# Mutations in a nanobody designed against ribosome-binding factor A

Target, ribosome-binding factor A from Geobacter sp.: MVKRSDKVGEEIHKIISELLIKGLKDPRIGFLTITGVKMTPDLRQATVYFTVHGSDEDKKNSEAGLNSAKGYIRKEIGQALKMRFVPEVLFKYDTSLDYGQHIESILKEIGATDDGEQS

Starting nanobody, numbered sequentially along the chain: QVQLVESGGGLVQAGGSLRLSCAASGFTSGPKVMAWYRQAPGKEREWVAAIIVRDDSTRYADSVKGRFTISRDNAKNTVYLQMNSLKPEDTAVYYCNVNAVLRGGYSIMYWGQGTQVTVSA

Predicted starting complex, target first:
Amino acid sequence: MVKRSDKVGEEIHKIISELLIKGLKDPRIGFLTITGVKMTPDLRQATVYFTVHGSDEDKKNSEAGLNSAKGYIRKEIGQALKMRFVPEVLFKYDTSLDYGQHIESILKEIGATDDGEQS
Amino acid sequence: QVQLVESGGGLVQAGGSLRLSCAASGFTSGPKVMAWYRQAPGKEREWVAAIIVRDDSTRYADSVKGRFTISRDNAKNTVYLQMNSLKPEDTAVYYCNVNAVLRGGYSIMYWGQGTQVTVSA
């Protein structure tokens, strides 16, 4: 059975994907992976989980950049969903992927290679 | 519309085998890493295996190395997990996962709905 909060969370995930394609132009945000969106059952809060490959400083900088973009992101979500109450957006580092750290390293290598820097 | 559809789960006795499939569609930017995760009752979701689309290299969690094999169909965005020598500890919901690289160094994970694997003693 699919809950309404899960469906809304999937829609927010899609909206965030579209916003990332347009680009969030904050230099504090480095290599970033959105790992998922979790919605509260009352539809008032969306938690956007993310990971960053890098130091603890890179993590803090990316979190700060995401938080400064939070108002813009919330506005875009509200316009796309047409909800009466636009959910609060929180960004949280995704600790559940600690064993998946190889995946983040691979993505960084692919990104550096795919950026067109010839070896 | 991105869609990930898992299949192949079920009930099997310890020592048995299952093959999971995940059909991926709807990507505007192609997948770069395809993976399987699992979540046992009361535990956090854990990574199991990954395959890198660029060169088909594979990675495995220590708990499944030598027993599980990840592969994919070159013609389609379909990933498989061959699970051999199954143990009761392998009981979990298995999730297909795709990592797609977006512009600007961003990436996004997509998740399937999961397929149940139950290994009886």

All structures and outcomes described here were predicted by computation, and none was tested experimentally.

1. Tyr106Trp changed a CDR3 residue of the starting design, the first template. The tyrosine had rested against target Leu20, Ile29 and Leu32. The predicted effect on binding was favorable, and the mutant became the template. Tryptophan kept those partners, reached target Leu24, Ile34 and Leu66, and formed a hydrogen bond to the Leu24 backbone. The larger indole probably filled this hydrophobic pocket more completely, with its ring NH serving as the donor.

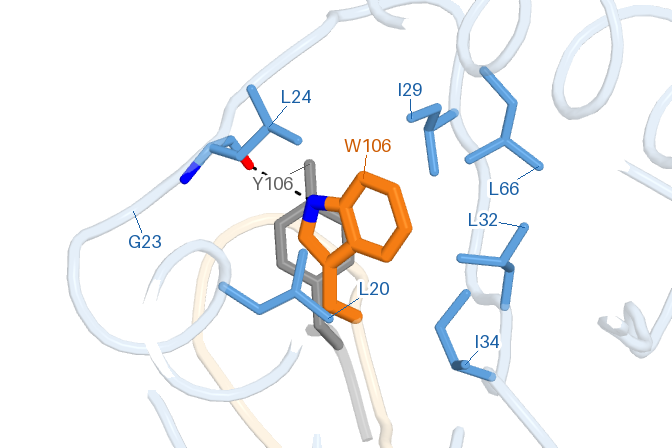
Tyr106Trp among target Leu20, Leu24, Ile29, Leu32, Ile34 and Leu66, with the old side chain in gray, the new in orange and target residues in blue. Throughout, dashed lines are the polar contacts of just the one model drawn; the text goes by what most predictions agree on, which may be fewer bonds.

2. Ile108Val shortened a CDR3 side chain that lay against target His13, Ser17 and Ile34. The computed consequence for complex formation was a large loss, and the template was kept. No reliable binding mode emerged. Valine lacks only one carbon of isoleucine, so the fit between the target's helix and strand may depend on the full length of this side chain.

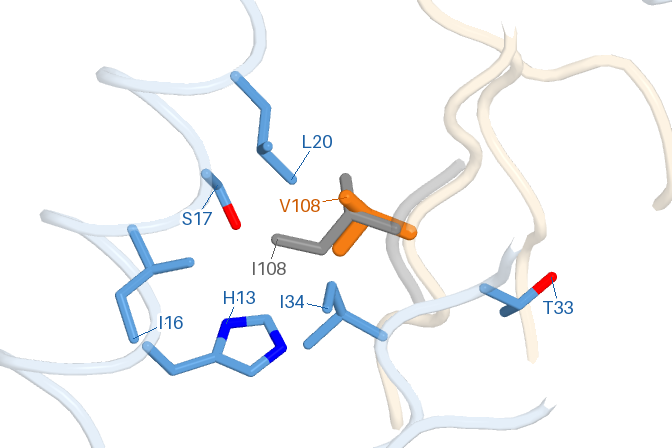
Ile108Val beside target His13, Ser17, Leu20 and Ile34.

3. Ser107Phe replaced a CDR3 serine that touched target Phe31 and Thr33 and made backbone hydrogen bonds with target Leu32 and Ile34. The mutant was expected to bind far more weakly than the template and was set aside. Its position on the target could not be established. Where two backbones pair like neighboring strands of a sheet, a bulky ring may keep them from closing together.

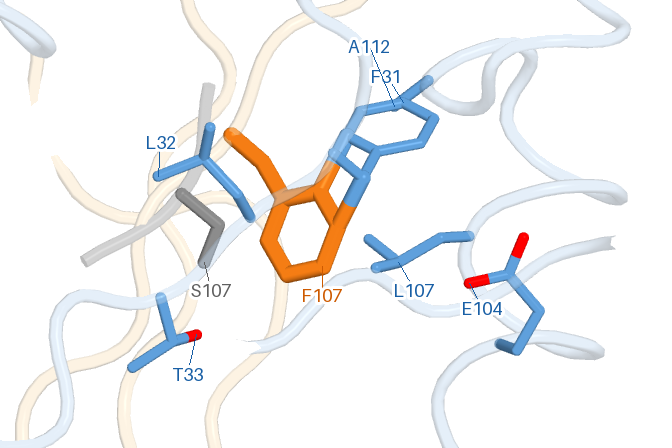
Ser107Phe near target Phe31, Leu32, Thr33 and Leu107.

4. Ala100Gln altered a CDR3 residue with no persistent target contact. Its effect on binding was computed to be favorable, and the mutant became the template, with Trp106 retained. Glutamine made no lasting contact either. Elsewhere, binder Arg45 gained backbone hydrogen bonds with target Ser96 and Asp98, while binder Glu46 approached the like charge of Asp98. Binder Lys32 and Tyr37 left target Ile110 and Tyr99, respectively. The benefit may have come indirectly through loop shape, but these contacts did not establish a cause.

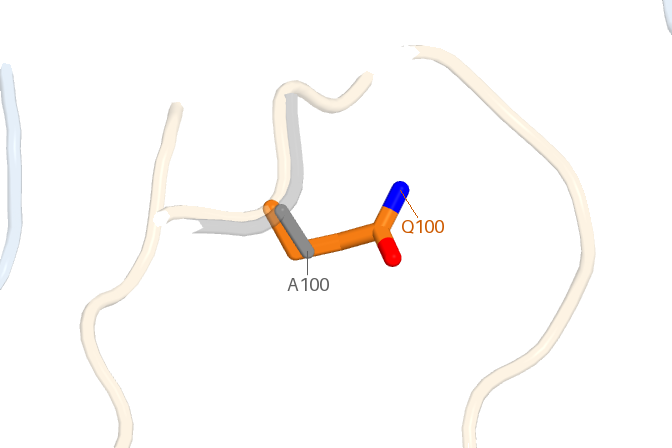
Ala100Gln, with no target residue close enough to be drawn.

5. Ser107Asp put a carboxylate on the CDR3 residue that paired with the backbone of target Leu32 and Ile34 and, in this template, formed a hydrogen bond to target Thr33. The prediction was strongly unfavorable, and the template stood. Aspartate preserved those bonds and lay against target Phe31 and Thr33, although binder Tyr110 lost its hydrogen bond to target Ser17. Backbone pairing alone thus appeared insufficient. The added bulk, and the cost of partly burying a charge, may have been responsible.

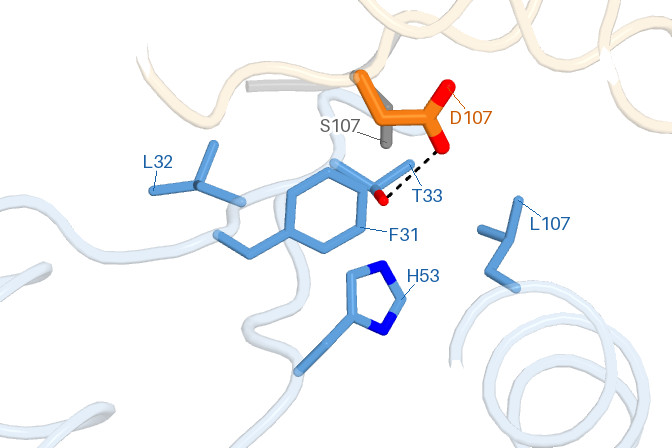
Ser107Asp near target Phe31, Leu32, Thr33 and His53.

6. Ser107Arg placed a long, positive side chain at the same site, where serine bonded to target Leu32, Thr33 and Ile34. A large loss in complex formation was predicted, and the mutation was dropped. The mutant found no dependable placement. Since aromatic, acidic and basic replacements had all fared badly, limited space seemed a likelier common cause than charge.

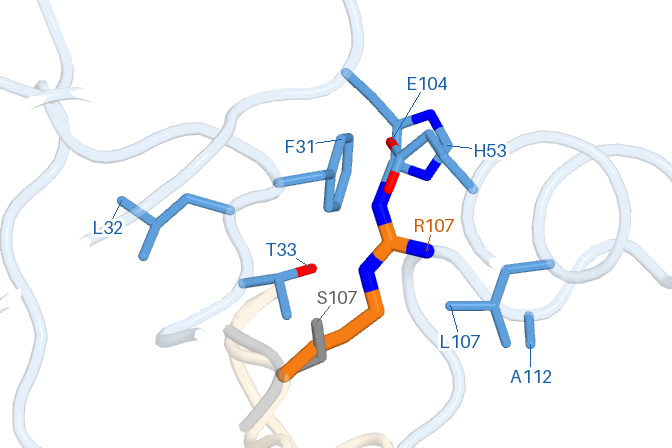
Ser107Arg near target Phe31, Thr33, His53, Glu104 and Leu107.

7. Ile108Ser exchanged the CDR3 hydrocarbon side chain against target His13, Ser17 and Ile34 for a small polar one. Binding was expected to be much weaker than the template's, so isoleucine stayed. Serine formed hydrogen bonds to His13 and Ser17 but no longer filled the space against Ile34, and binder Arg45 lost its backbone bonds. As with valine, lost nonpolar volume was the likely problem. New hydrogen bonds often repay little, because both partners must first give up water.

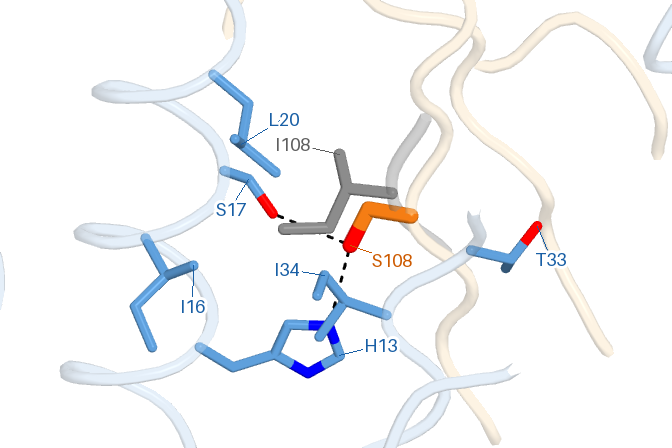
Ile108Ser beside target His13, Ser17 and Ile34.

8. Ser107Leu introduced an aliphatic side chain in place of the CDR3 serine bonded to target Leu32, Thr33 and Ile34. The computed verdict on binding was strongly unfavorable, and the template was unchanged. No trustworthy complex was obtained. Leucine is neither charged nor aromatic, which supported the inference that the site had little room and perhaps also needed the hydroxyl.

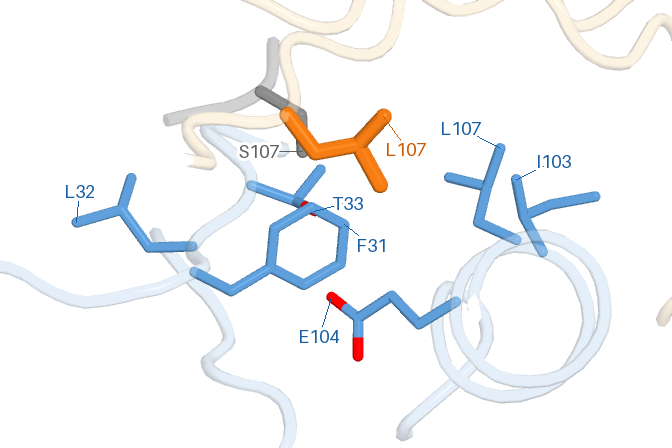
Ser107Leu near target Phe31, Thr33, Ile103 and Leu107.

9. Leu102Arg changed a CDR3 residue that covered Leu20 and Ile21 on a target helix. The predicted effect was very unfavorable, and leucine was retained. Arginine only grazed Ile21. Binder Arg45 also lost its backbone bonds, and binder Arg59 left target Ile106. A flexible, charged side chain was presumably a poor cover for this nonpolar patch.

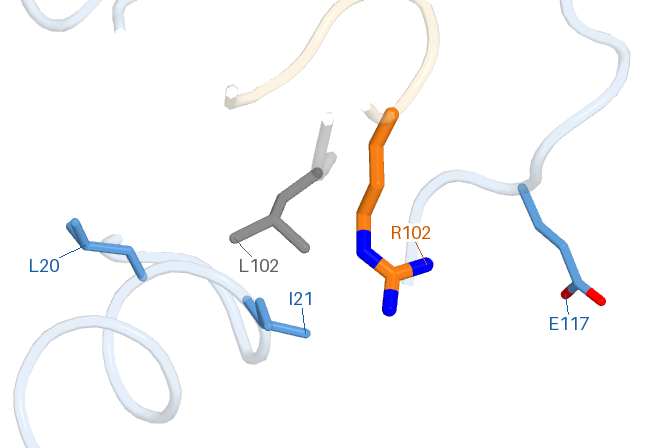
Leu102Arg beside target Leu20 and Ile21.

10. Gly105Lys added a side chain to a CDR3 residue whose backbone formed a hydrogen bond with target Leu32. The computed consequence for complex formation was a loss, and the template was kept. Lysine preserved that bond, lay along target Ile29, Gly30 and Phe31, and bonded to the backbone of target Asp26 and Ile29. Salt bridges appeared from binder Lys32 to target Asp114 and from binder Arg54 to target Glu109, while the Arg45 backbone bonds disappeared. Glycine can adopt backbone angles that strain other residues, and the new contacts may not have repaid that strain.

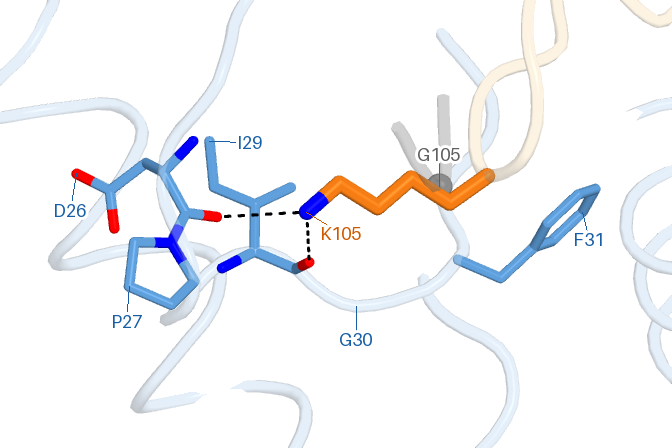
Gly105Lys beside target Asp26, Ile29, Gly30 and Phe31.

11. Arg59Tyr replaced a CDR2 residue that leaned on Ile106 in the target's C-terminal helix. The mutant was expected to bind far more weakly than the template and was not adopted. Tyrosine touched target His102, Ile103 and Ile106 and formed a hydrogen bond to His102. Binder Lys32, Ala50 and Arg54 also gained contacts with this helix, but the Arg45 backbone bonds were lost. The binder may have shifted its seating, though the richer local contacts did not explain so large a decline.

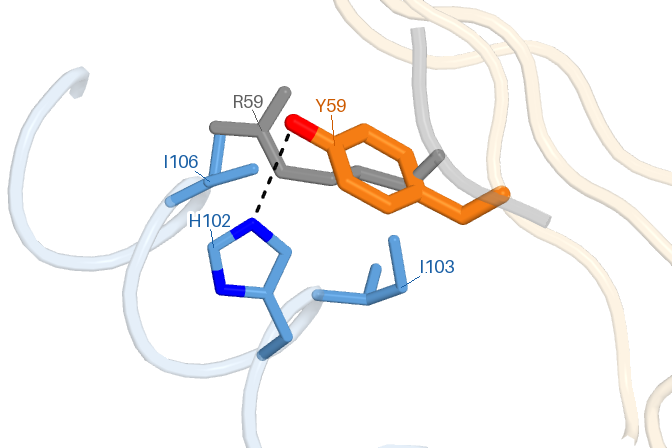
Arg59Tyr beside target His102, Ile103 and Ile106.

12. Arg59Asn put a short amide at the same CDR2 position against target Ile106. Its effect on binding was computed to be strongly unfavorable, and arginine remained. Asparagine bonded to target His102 and touched Ile103 but did not reach Ile106, and the Arg45 backbone bonds again vanished. A large and a small neutral residue had given similar results, suggesting that arginine's charge or flexible reach mattered more than a bond to His102.

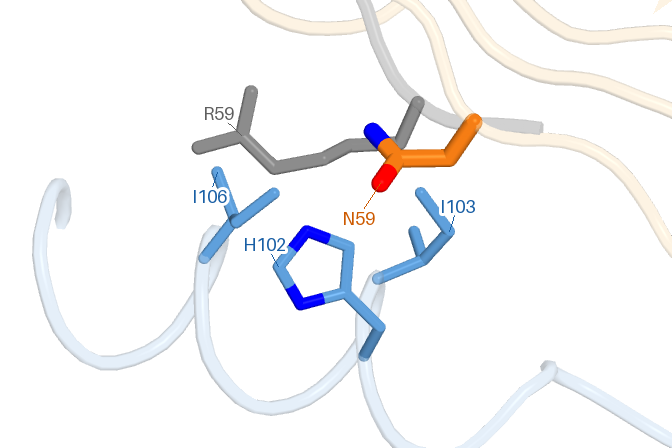
Arg59Asn beside target His102, Ile103 and Ile106.

13. Ser107Val made a modest change in size at the CDR3 serine bonded to target Leu32, Thr33 and Ile34. The prediction was strongly unfavorable, and the template stood. The mutant could not be placed reliably, although valine generally suits strands. Every replacement tried here was larger than serine and lacked its hydroxyl, so crowding and the loss of that group could not be separated as causes.

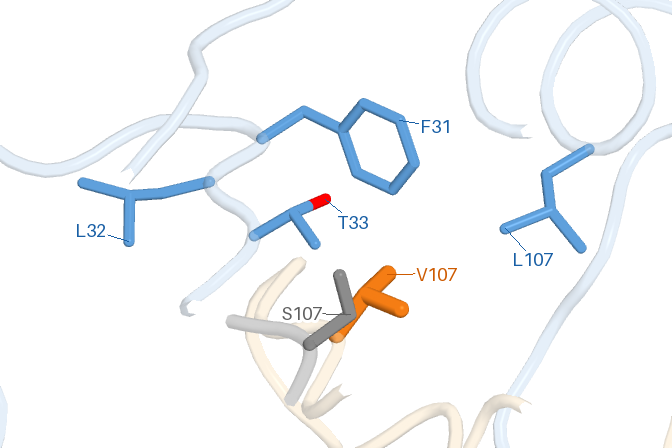
Ser107Val near target Phe31, Leu32, Thr33 and Leu107.

14. Gly105Tyr placed an aromatic ring on the CDR3 glycine that paired with the backbone of target Leu32. A large loss in complex formation was computed, and glycine was kept. No well-defined binding mode remained. The ring may have added crowding to the backbone strain suspected with lysine.

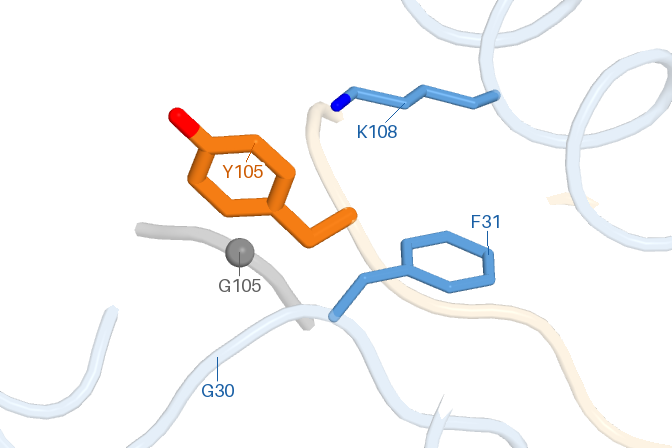
Gly105Tyr near target Gly30, Phe31 and Lys108.

15. Pro31Ala altered a CDR1 residue that rested on target Ile110. The mutant was expected to bind more strongly than the template and took its place, carrying Trp106 and Gln100 forward. Alanine had no consistent target contact. Binder Arg45 lost its backbone bond with target Ser96, and binder Trp106 drew away from target Ile34. These losses did not account for the gain. Removing the proline ring may have let CDR1 relax into a more suitable shape.

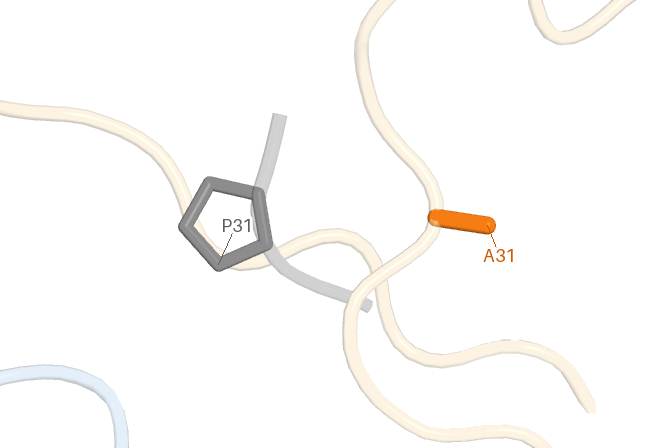
Pro31Ala, with the previous binder laid onto the new pose and no target residue close enough to be drawn.

16. Lys32Ile changed the neighboring CDR1 residue, which lay against target Ile110 in the new template. The computed verdict on binding was strongly unfavorable, and lysine was retained. Isoleucine made no stable target contact, although binder Trp47 gained a backbone hydrogen bond with target Asp98. Lysine's long chain could probably reach Ile110 where a shorter, branched one could not, and its charge may have suited the nearby target Asp114 and Glu117.

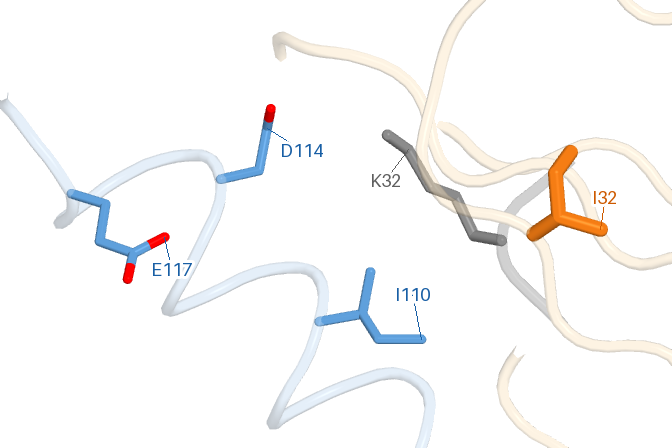
Lys32Ile near target Ile110, Asp114 and Glu117.

17. Leu102Pro introduced a rigid ring at the CDR3 position covering target Leu20 and Ile21. The predicted effect was very unfavorable, and the template was unchanged. Proline still touched Ile21 but left Leu20, as arginine had. Coverage of both residues therefore seemed important, and proline may also have distorted the loop.

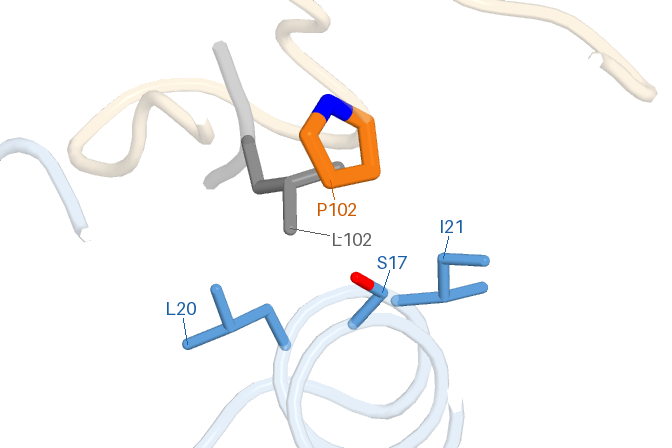
Leu102Pro beside target Ser17, Leu20 and Ile21.

18. Gln100Val replaced the CDR3 glutamine, which in this template only brushed target Ser17 and Ile21. The computed consequence for complex formation was a large loss, so glutamine stayed. Valine had no lasting target contact. Binder Val101 lost its contact with target Ile110, and binder Ile108 its contact with target Leu20. Together with the result for alanine, this suggested that position 100 acted by positioning its neighbors, a role that a longer polar side chain filled best.

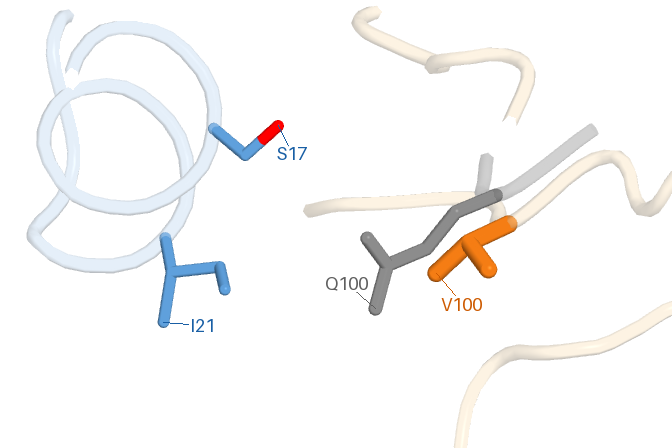
Gln100Val near target Ser17 and Ile21.

19. Gly105Leu added a branched hydrophobic side chain to the CDR3 glycine bonded to the backbone of target Leu32. Binding was expected to be much weaker than the template's, and the mutation was discarded. Leucine kept the bond and touched target Gly30, but binder Trp106 lost its hydrogen bond to target Leu24, and binder Ile108 left target Leu20. A side chain here apparently disturbed the adjoining anchors. Lysine may have cost less than leucine or tyrosine because its own hydrogen bonds partly compensated.

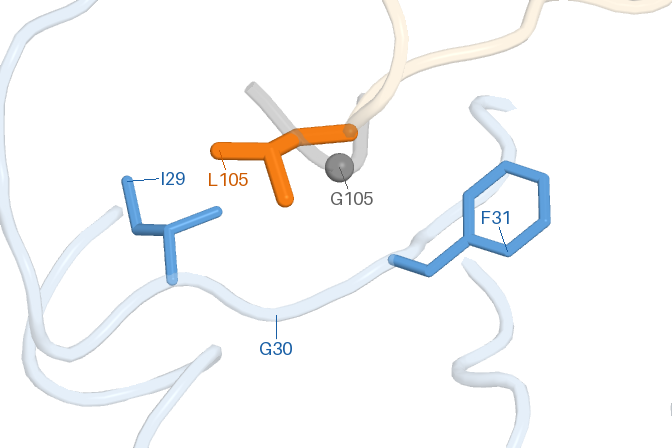
Gly105Leu beside target Ile29, Gly30 and Phe31.

The best design was Pro31Ala+Ala100Gln+Tyr106Trp. It had a well-defined modelled interface and was predicted to bind far better than the starting nanobody.

Final sequence: QVQLVESGGGLVQAGGSLRLSCAASGFTSGAKVMAWYRQAPGKEREWVAAIIVRDDSTRYADSVKGRFTISRDNAKNTVYLQMNSLKPEDTAVYYCNVNQVLRGGWSIMYWGQGTQVTVSA

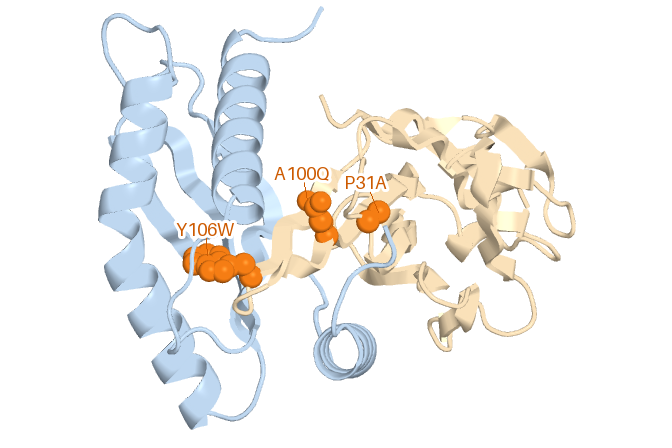
The whole final complex, with the target in pale blue, the binder in pale orange and the side chains that differ from the start as orange spheres.

The predictions favored a binder whose CDR3 paired with the target strand at Leu32 and Ile34, through the backbone of binder residues 105, 107 and 109. Within this segment they preferred glycine at 105 and a small serine at 107, bonded to target Thr33. Nonpolar side chains anchored the loop. Tryptophan at 106 occupied the pocket of target Leu20, Leu24, Ile29, Leu32 and Leu66, isoleucine at 108 lay against target His13, Ser17, Leu20 and Ile34, and leucine at 102 covered target Leu20 and Ile21. Binder Met109, Tyr110 and Trp111 extended the modelled interface but were not varied.

On the target's C-terminal helix, the predictions favored long, basic side chains, with binder Lys32 against target Ile110 and binder Arg59 against target Ile106. They also preferred alanine at binder position 31 and glutamine at 100, probably for their influence on loop shape. The changes to avoid, by these computations, were any side chain at 105, enlargement at 107, shortening at 108, charge or proline at 102, valine at 100, and neutral replacements at 32 or 59. Extra hydrogen bonds and salt bridges did not make up for such changes in the modelled complexes.